Scientist: A tryptophan sits among arginines at this site on our target, a DUF3853 family protein from Microbulbifer.

The target sequence is: MRPINQKQPINPQFLYRASECARLFGVSLTTWWRWSSSGKTKRGVRLAPRIIVWEGEYLLELKHKLITCEEDC

The starting minibinder is: SMNFSDETLMYIAAGAFLGMREGGEKERKKYMKIIKKVAKKIFGPHFEMTEENWEMIESMRQEVLEMDEEKAKALAEEVLNQ

Modelled complex:
């Protein structure tokens, strides 16, 4: 039996940068940006020039959506 | 040829942005062409440099440079000199 990968918990009150989002969802940074560009995720909130963040509350909703609605292709 | 991994492409684009800031007009044009090619490779052939997409790419660049600026610069220079 393989050990269950422990995922870092998402704090709904935190703001996360793309690299942190990628880590939280277990994908590459490039995949996260590709998701944002294609509409799989929203594009994030501009906190400052050249700084885009995603709200933890959104990331939790997204994670639940992906887990409960994910169909294998 | 832009036949690199997605991670390497990301570094090339970030380094090309750095080269655009530091280079002259001729180098700036070459680096912009590299950035456009890489963006289409990562995001698809119909990716356009809209204002919103430009903001996204600038944020991506900033995060990549924070990780390893020297790697980004070296890879971009390698591609530039092809």
């Amino acid at each position: 039996m393989r050990p269950i990968n422990q995922k870092q918990p998402i704090n709904p009150q935190f703001l996360y940068r793309a690299s942190e989002c990628a880590r939280l969802f277990g994908v590459s940074l490039t995949t996260w940006w590709r998701w944002s560009s294609s509409g799989k995720t929203k594009r994030g909130v501009r906190l400052a020039p050249r700084i885009i963040v995603w709200e933890g509350e959104y990331l939790l909703e997204l994670k639940h959506k992906l887990i409960t609605c994910e169909e294998d292709c | 040829s832009m036949n690199f991994s997605d991670e390497t492409l990301m570094y090339i684009a970030a380094g090309a942005f750095l080269g655009m800031r530091e280079g002259g007009e001729k180098e700036r044009k070459k680096y912009m062409k590299i950035i456009k090619k890489v963006a289409k490779k990562i995001f698809g052939p119909h990716f356009e440099m809209t204002e919103e997409n430009w903001e996204m790419i600038e944020s991506m660049r900033q995060e990549v440079l924070e990780m390893d600026e020297e790697k980004a610069k070296a890879l971009a220079e390698e591609v530039l000199n092809q």

How do they meet?

Colleague: Binder helix 3 runs past that tryptophan, W33, and the target's R17, R43, R46 and R50. Helices 1 and 2 meet the target helix carrying L29, T30 and R34. All structures and binding effects here are computed predictions, not measurements.

Scientist: I'm tempted to drop E55S/S59D. Would I miss a better binder?

Colleague: No, drop it; predicted binding declines. In helix 3, E55 forms a salt bridge with target R46, and S59 hydrogen-bonds to target R50's backbone. The mutant has no reliable pose, and either change could be responsible.

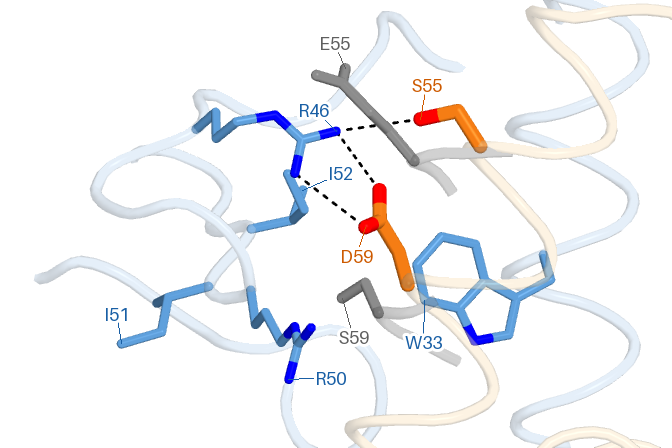
E55S/S59D near target R46, R50 and I52, with old side chains gray, new ones orange and target residues blue. These views use one predicted model apiece and draw its polar contacts as dashes; the text follows the consensus of the predictions, so the two can differ.

Scientist: What does D6Y/E52L do to affinity?

Colleague: It lowers predicted affinity sharply. D6 in helix 1 and E52 in helix 3 pair with target R34 and R43, respectively. Neutral replacements cannot form those salt bridges, which may explain why the binder's placement becomes uncertain.

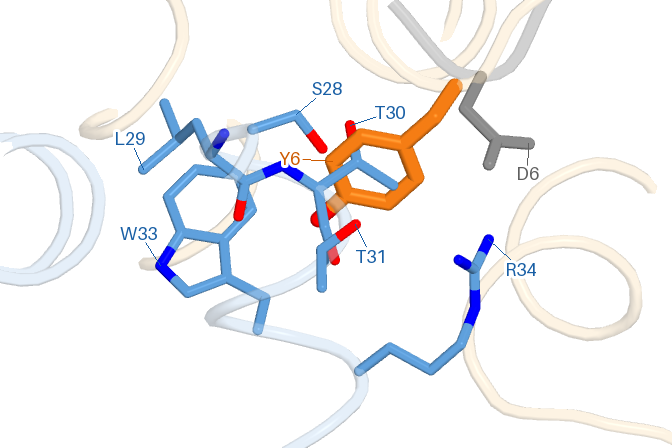
D6Y laid onto the parent's pose, near target T30 and R34.

Scientist: Is F43M/E63R an improvement over the parent sequence?

Colleague: No, it's a large predicted step backward, with no dependable pose. F43 in helix 2 lies against target W33, R34 and S37. E63 in helix 3 pairs with target R17 and hydrogen-bonds to A18 and S19, where arginine would probably be repelled.

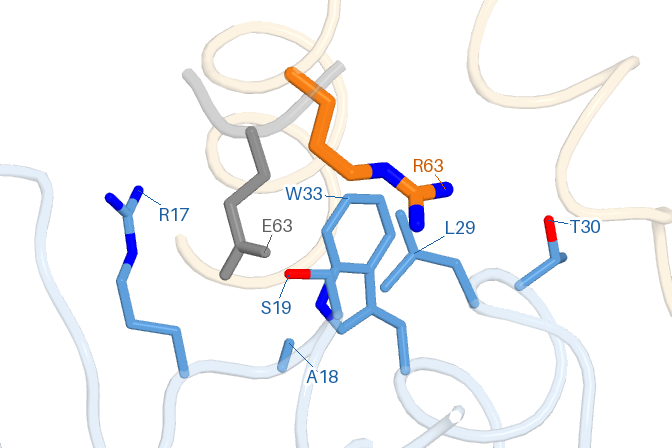
E63R laid onto the parent's pose, near target R17, A18 and S19.

Scientist: Is K26D/Q62N worse at binding than the parent sequence?

Colleague: No, it's predicted to be better, and becomes the parent sequence. In helix 3, Q62 only grazes target R17 and R50, whereas the shorter N62 hydrogen-bonds to R50's backbone. Position 26 in helix 2 makes no lasting contact, but its charge reversal might also help against an arginine-rich site.

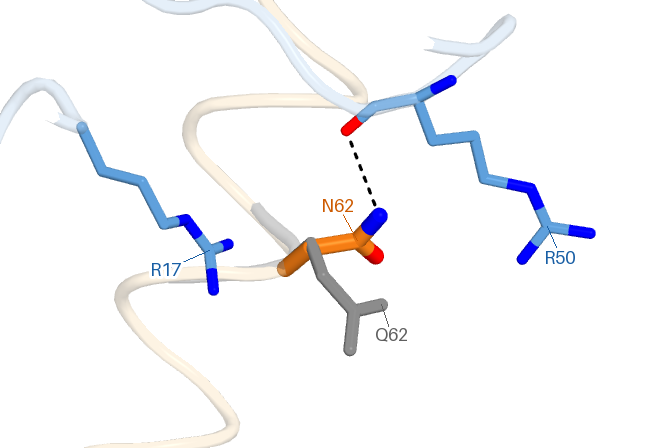
Q62N beside target R17 and R50.

Scientist: Would skipping F47I/E55L mean missing a better binder?

Colleague: No, modelled binding declines. The binder's loop residue 47 loses a faint touch on target S37, and L55 rests against target R46 without the salt bridge. Lost charge pairing is a plausible cause.

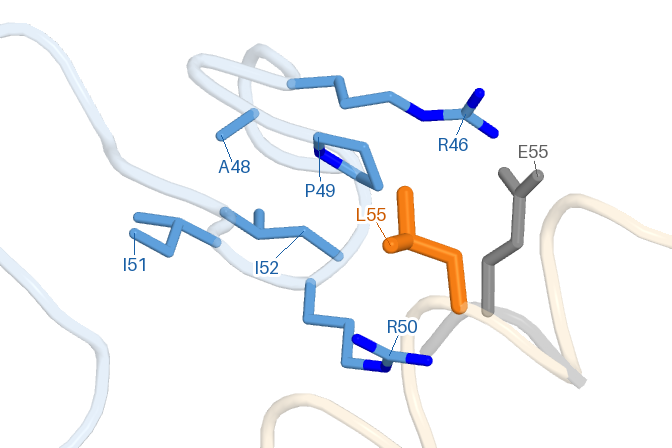
E55L beside target R46 and I52.

Scientist: How does F43L/V64A affect affinity?

Colleague: Computed affinity falls steeply, leaving no trustworthy pose. Leucine may not replace the broad ring of F43 against target W33, R34 and S37. V64 in helix 3 only brushes target L29, though its share isn't isolated.

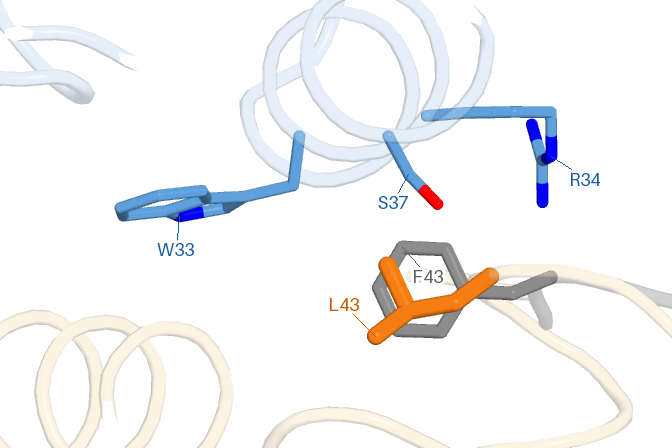
F43L beside target W33, R34 and S37.

Scientist: Does E52Y/M56H improve on the parent sequence?

Colleague: No, it's predicted to be far worse, and its placement is unresolved. Tyrosine removes the charge that pairs with target R43. Histidine puts a polar ring where helix 3's flexible M56 fits against target W33 and S37. Either could hurt.

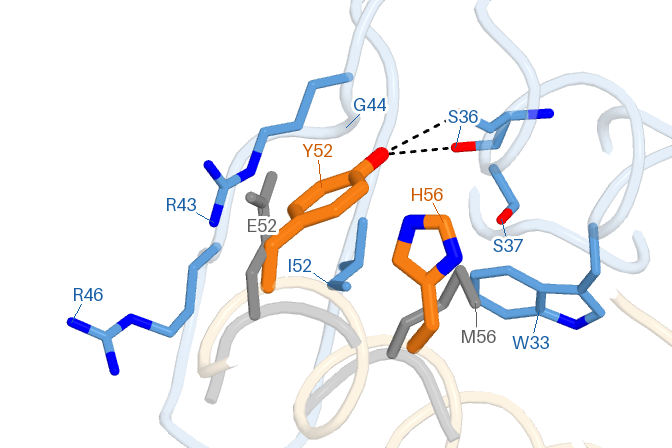
E52Y/M56H near target W33, S37 and R43.

Scientist: Is N62D a weaker binder than the parent sequence?

Colleague: Yes, it's predicted to be weaker. D62 touches target R50 but lacks the backbone hydrogen bond, and binder E63 loses its salt bridge to target R17. Aspartate lacks asparagine's hydrogen-bond donor, so extra negative charge need not help, even among arginines.

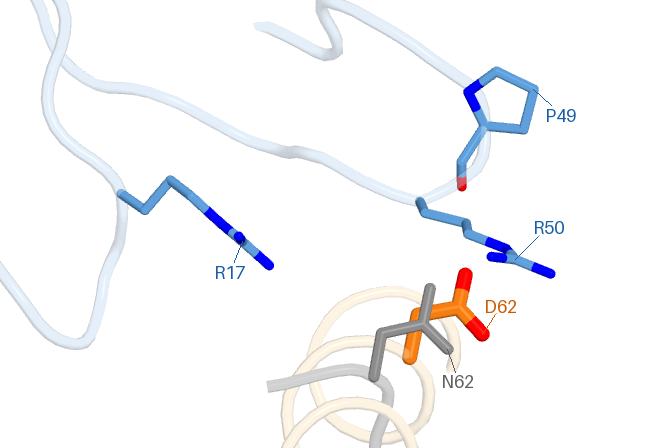
N62D near target R17, P49 and R50.

Scientist: If I leave out M60V/E66D, do I miss a better binder?

Colleague: No, expected binding drops greatly, with no clear pose. In helix 3, M60 rests on target W33 and E66 pairs with target R17. Both replacements are shorter and may fail to reach.

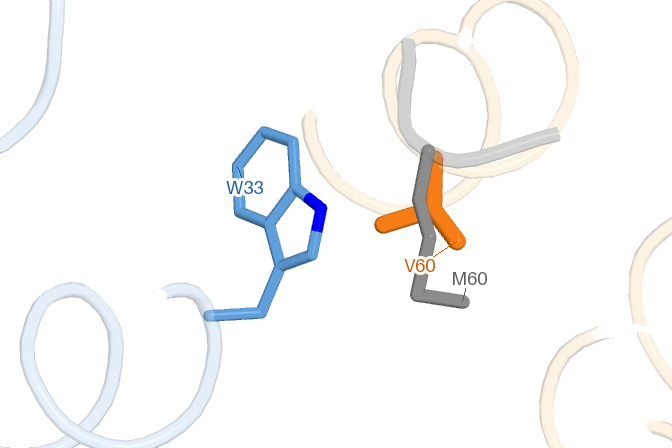
M60V beside target W33.

Scientist: What does D6A do to affinity?

Colleague: It greatly lowers predicted affinity, and no convincing pose remains. D6 sits against target T30 and forms a salt bridge with R34. This lone change shows that the side chain matters, probably as a charged anchor for helix 1.

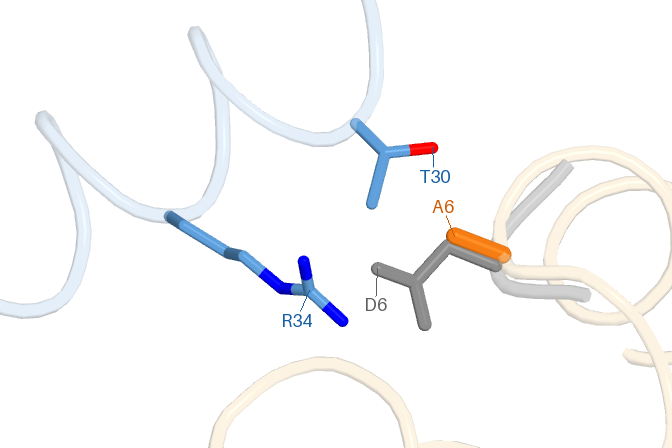
D6A beside target T30 and R34.

Scientist: Is I42L/S59A an improvement?

Colleague: Yes, a predicted improvement, and both changes carry forward. L42 in helix 2 keeps the backbone hydrogen bond to target R34. A59 gives up serine's bond to target R50 but stays against W33 and I52. Alanine may better suit the helix and those nonpolar neighbours, though leucine could contribute.

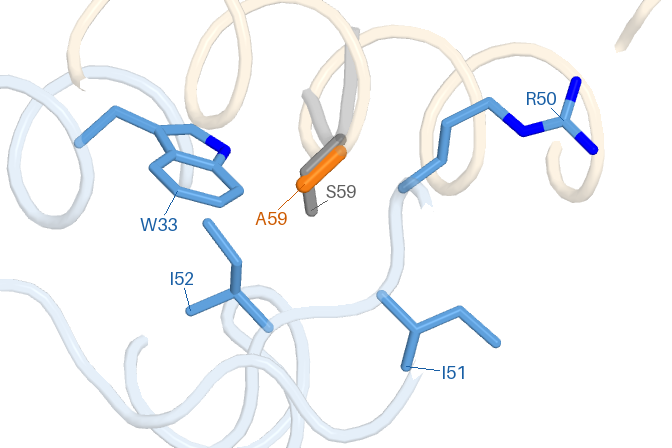
S59A among target W33, R50 and I52.

Scientist: Is D6N/M10T worse than this new parent sequence?

Colleague: Yes, far worse in the predictions. Neutral N6 loses the salt bridge and scarcely reaches target T30 and R34. Along helix 1, T10 trades methionine's packing against target L29 for a hydrogen bond to T30, while binder E58 loses contact with target R50. As with D6A, the missing charge is a likely factor.

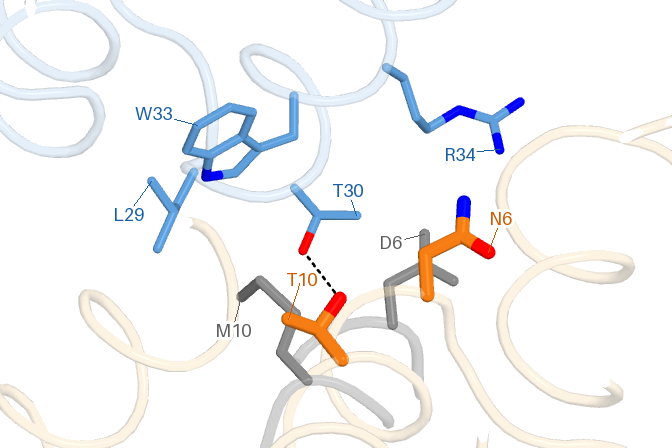
D6N/M10T near target L29, T30 and R34.

Scientist: Suppose I drop A59S/E63V. Am I losing a better binder?

Colleague: No, predicted binding falls heavily and the pose is uncertain. Serine at 59 is tolerated in earlier designs, so suspicion falls on V63, whose side chain can neither pair with target R17 nor hydrogen-bond to A18 and S19.

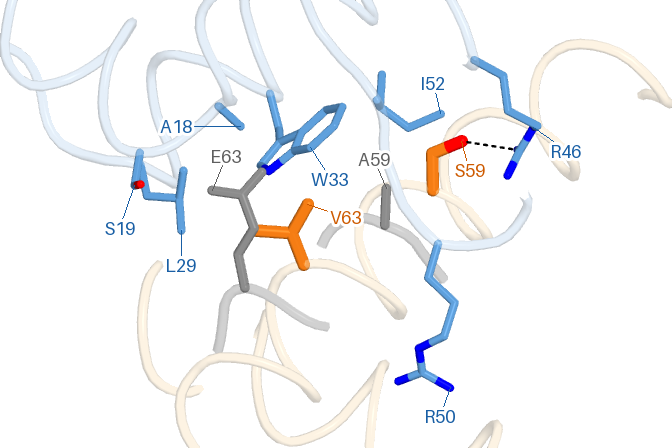
A59S/E63V near target A18, S19, W33 and I52.

Scientist: What happens to affinity with R61Q?

Colleague: Predicted affinity rises greatly, and this mutant becomes the parent sequence. R61 in helix 3 holds a positive charge near target R50. Neutral Q61 makes no persistent contact, so the gain probably comes from relieving repulsion. Binder N62 also now settles against R50.

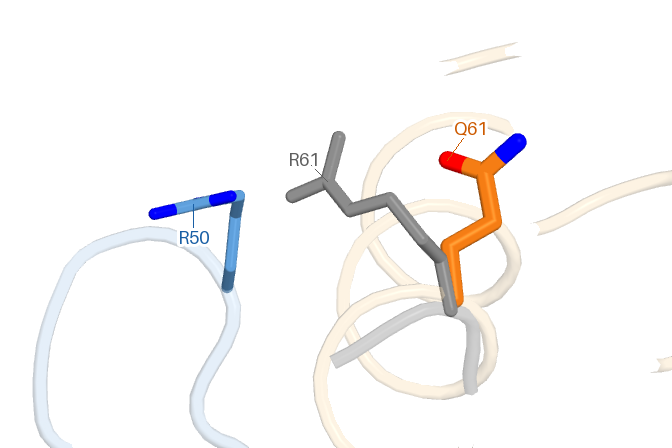
R61Q beside target R50.

Scientist: Is R21K/N53V an improvement on that?

Colleague: No, it's a big step backward in modelled binding. In helix 3, valine loses N53's hydrogen bond to target R43. In helix 1, K21 brings positive charge near target R50, where R21 has no stable contact. Both may count against it.

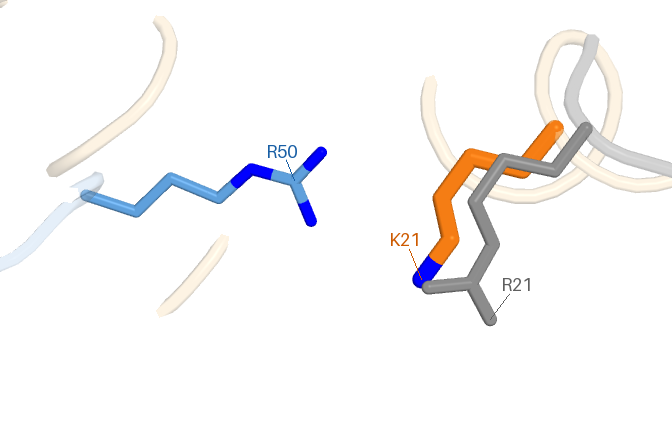
R21K near target R50.

Scientist: Does L42V/M56R bind worse than the parent sequence?

Colleague: Yes, it's predicted to bind much worse. V42 keeps the backbone bond to target R34. R56 touches target W33 and I52 and hydrogen-bonds to S36 and R43's backbone, and binder A59 gains contact with target R50. But R56 puts its charge beside R43, and repulsion may outweigh the added contacts.

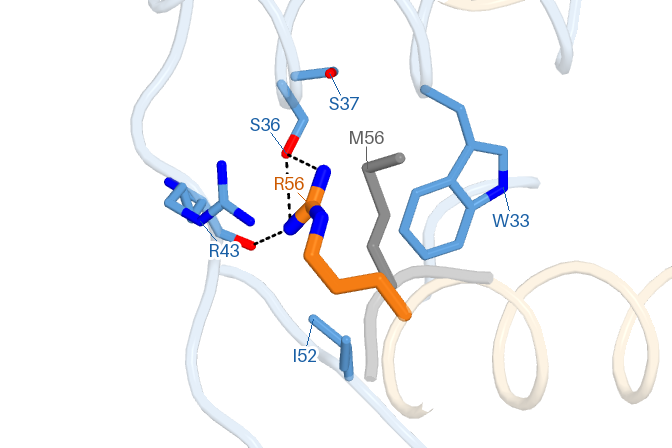
M56R among target W33, S36, R43 and I52.

Scientist: Would dropping F17N/N53H cost me a better binder?

Colleague: No, computed binding declines. F17 in helix 1 lies against target R50, and N53 hydrogen-bonds to target R43. Neither replacement keeps a steady contact, so either loss could explain it.

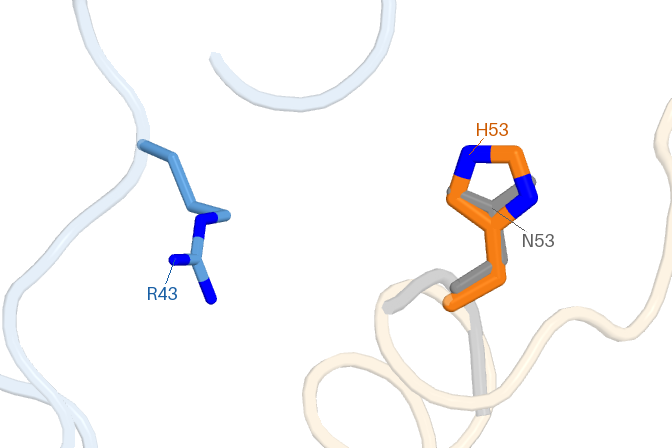
N53H near target R43.

Scientist: What does R21V/N53Y do to affinity?

Colleague: It lowers predicted affinity considerably. Position 21 stays off the target, while Y53 leaves target R43 to lean on S37 and hydrogen-bond to its backbone. Every replacement of N53 loses the R43 bond and fares worse, suggesting that bond matters, though each comes with another change.

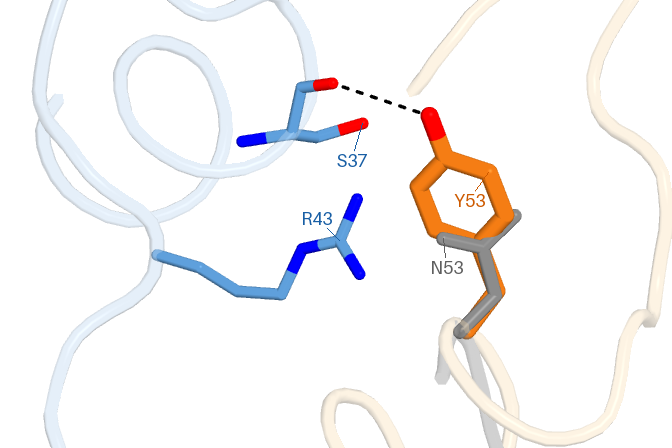
N53Y near target S37 and R43.

Scientist: Is E58A/N62Q an improvement over the parent sequence?

Colleague: Yes, predicted binding improves, and both changes stay. In helix 3, A58 still touches target R50 and adds a hydrogen bond to it through its own backbone. Q62 loses asparagine's bond but remains against R50. Binder Q61 gains a hydrogen bond to R50, and A59 reaches target I51. The helix may sit more snugly, though neither change can take sole credit.

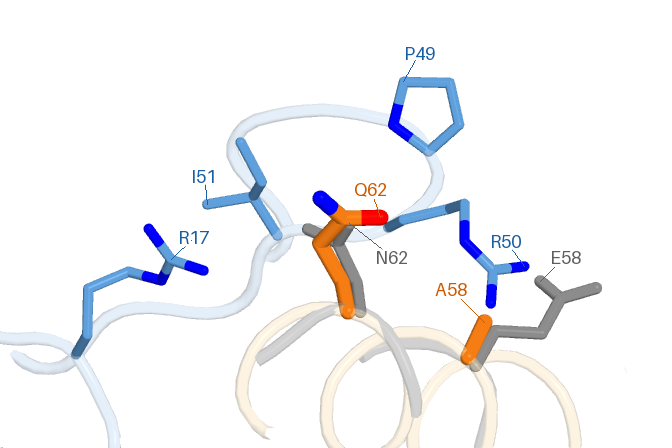
E58A/N62Q near target R17, R50 and I51.

Scientist: Which design is best overall?

Colleague: That one, which is predicted to bind far better than the start. It carries K26D/I42L/E58A/S59A/R61Q, with position 62 back at glutamine.

Its sequence is: SMNFSDETLMYIAAGAFLGMREGGEDERKKYMKIIKKVAKKLFGPHFEMTEENWEMIAAMQQEVLEMDEEKAKALAEEVLNQ

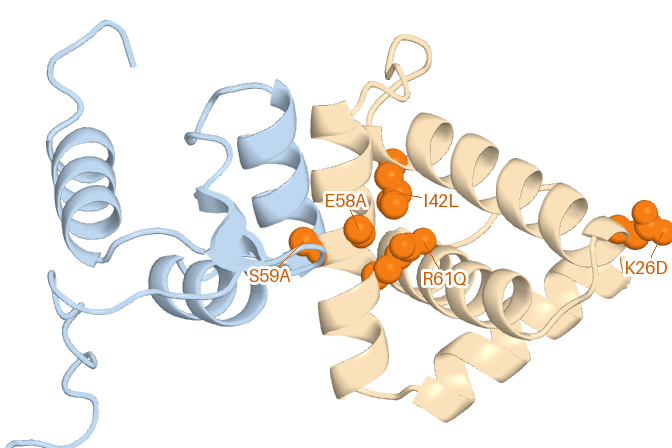
The final complex, with the target pale blue, the binder pale orange and side chains that differ from the start as orange spheres.

Scientist: So what does this target want from a binder?

Colleague: The predictions favor well-placed acids facing the target's arginines: D6 for R34, E52 for R43, E55 for R46, and E63 and E66 for R17, with N53's amide also bonding to R43. Around target W33 they favor aromatic F43, flexible nonpolar M56 and M60, and small A59, with M10 covering target L29. Near target R50 they favor neutral side chains: F17, A58, Q61 and Q62.

The clearest evidence is at binder positions 6, 61 and 62, since the rest comes from paired changes. The predictions argue against removing the anchoring acids, shortening the side chains at 43 and 60, putting aspartate at 59 or 62, and bringing positive charge near target R17, R43 or R50.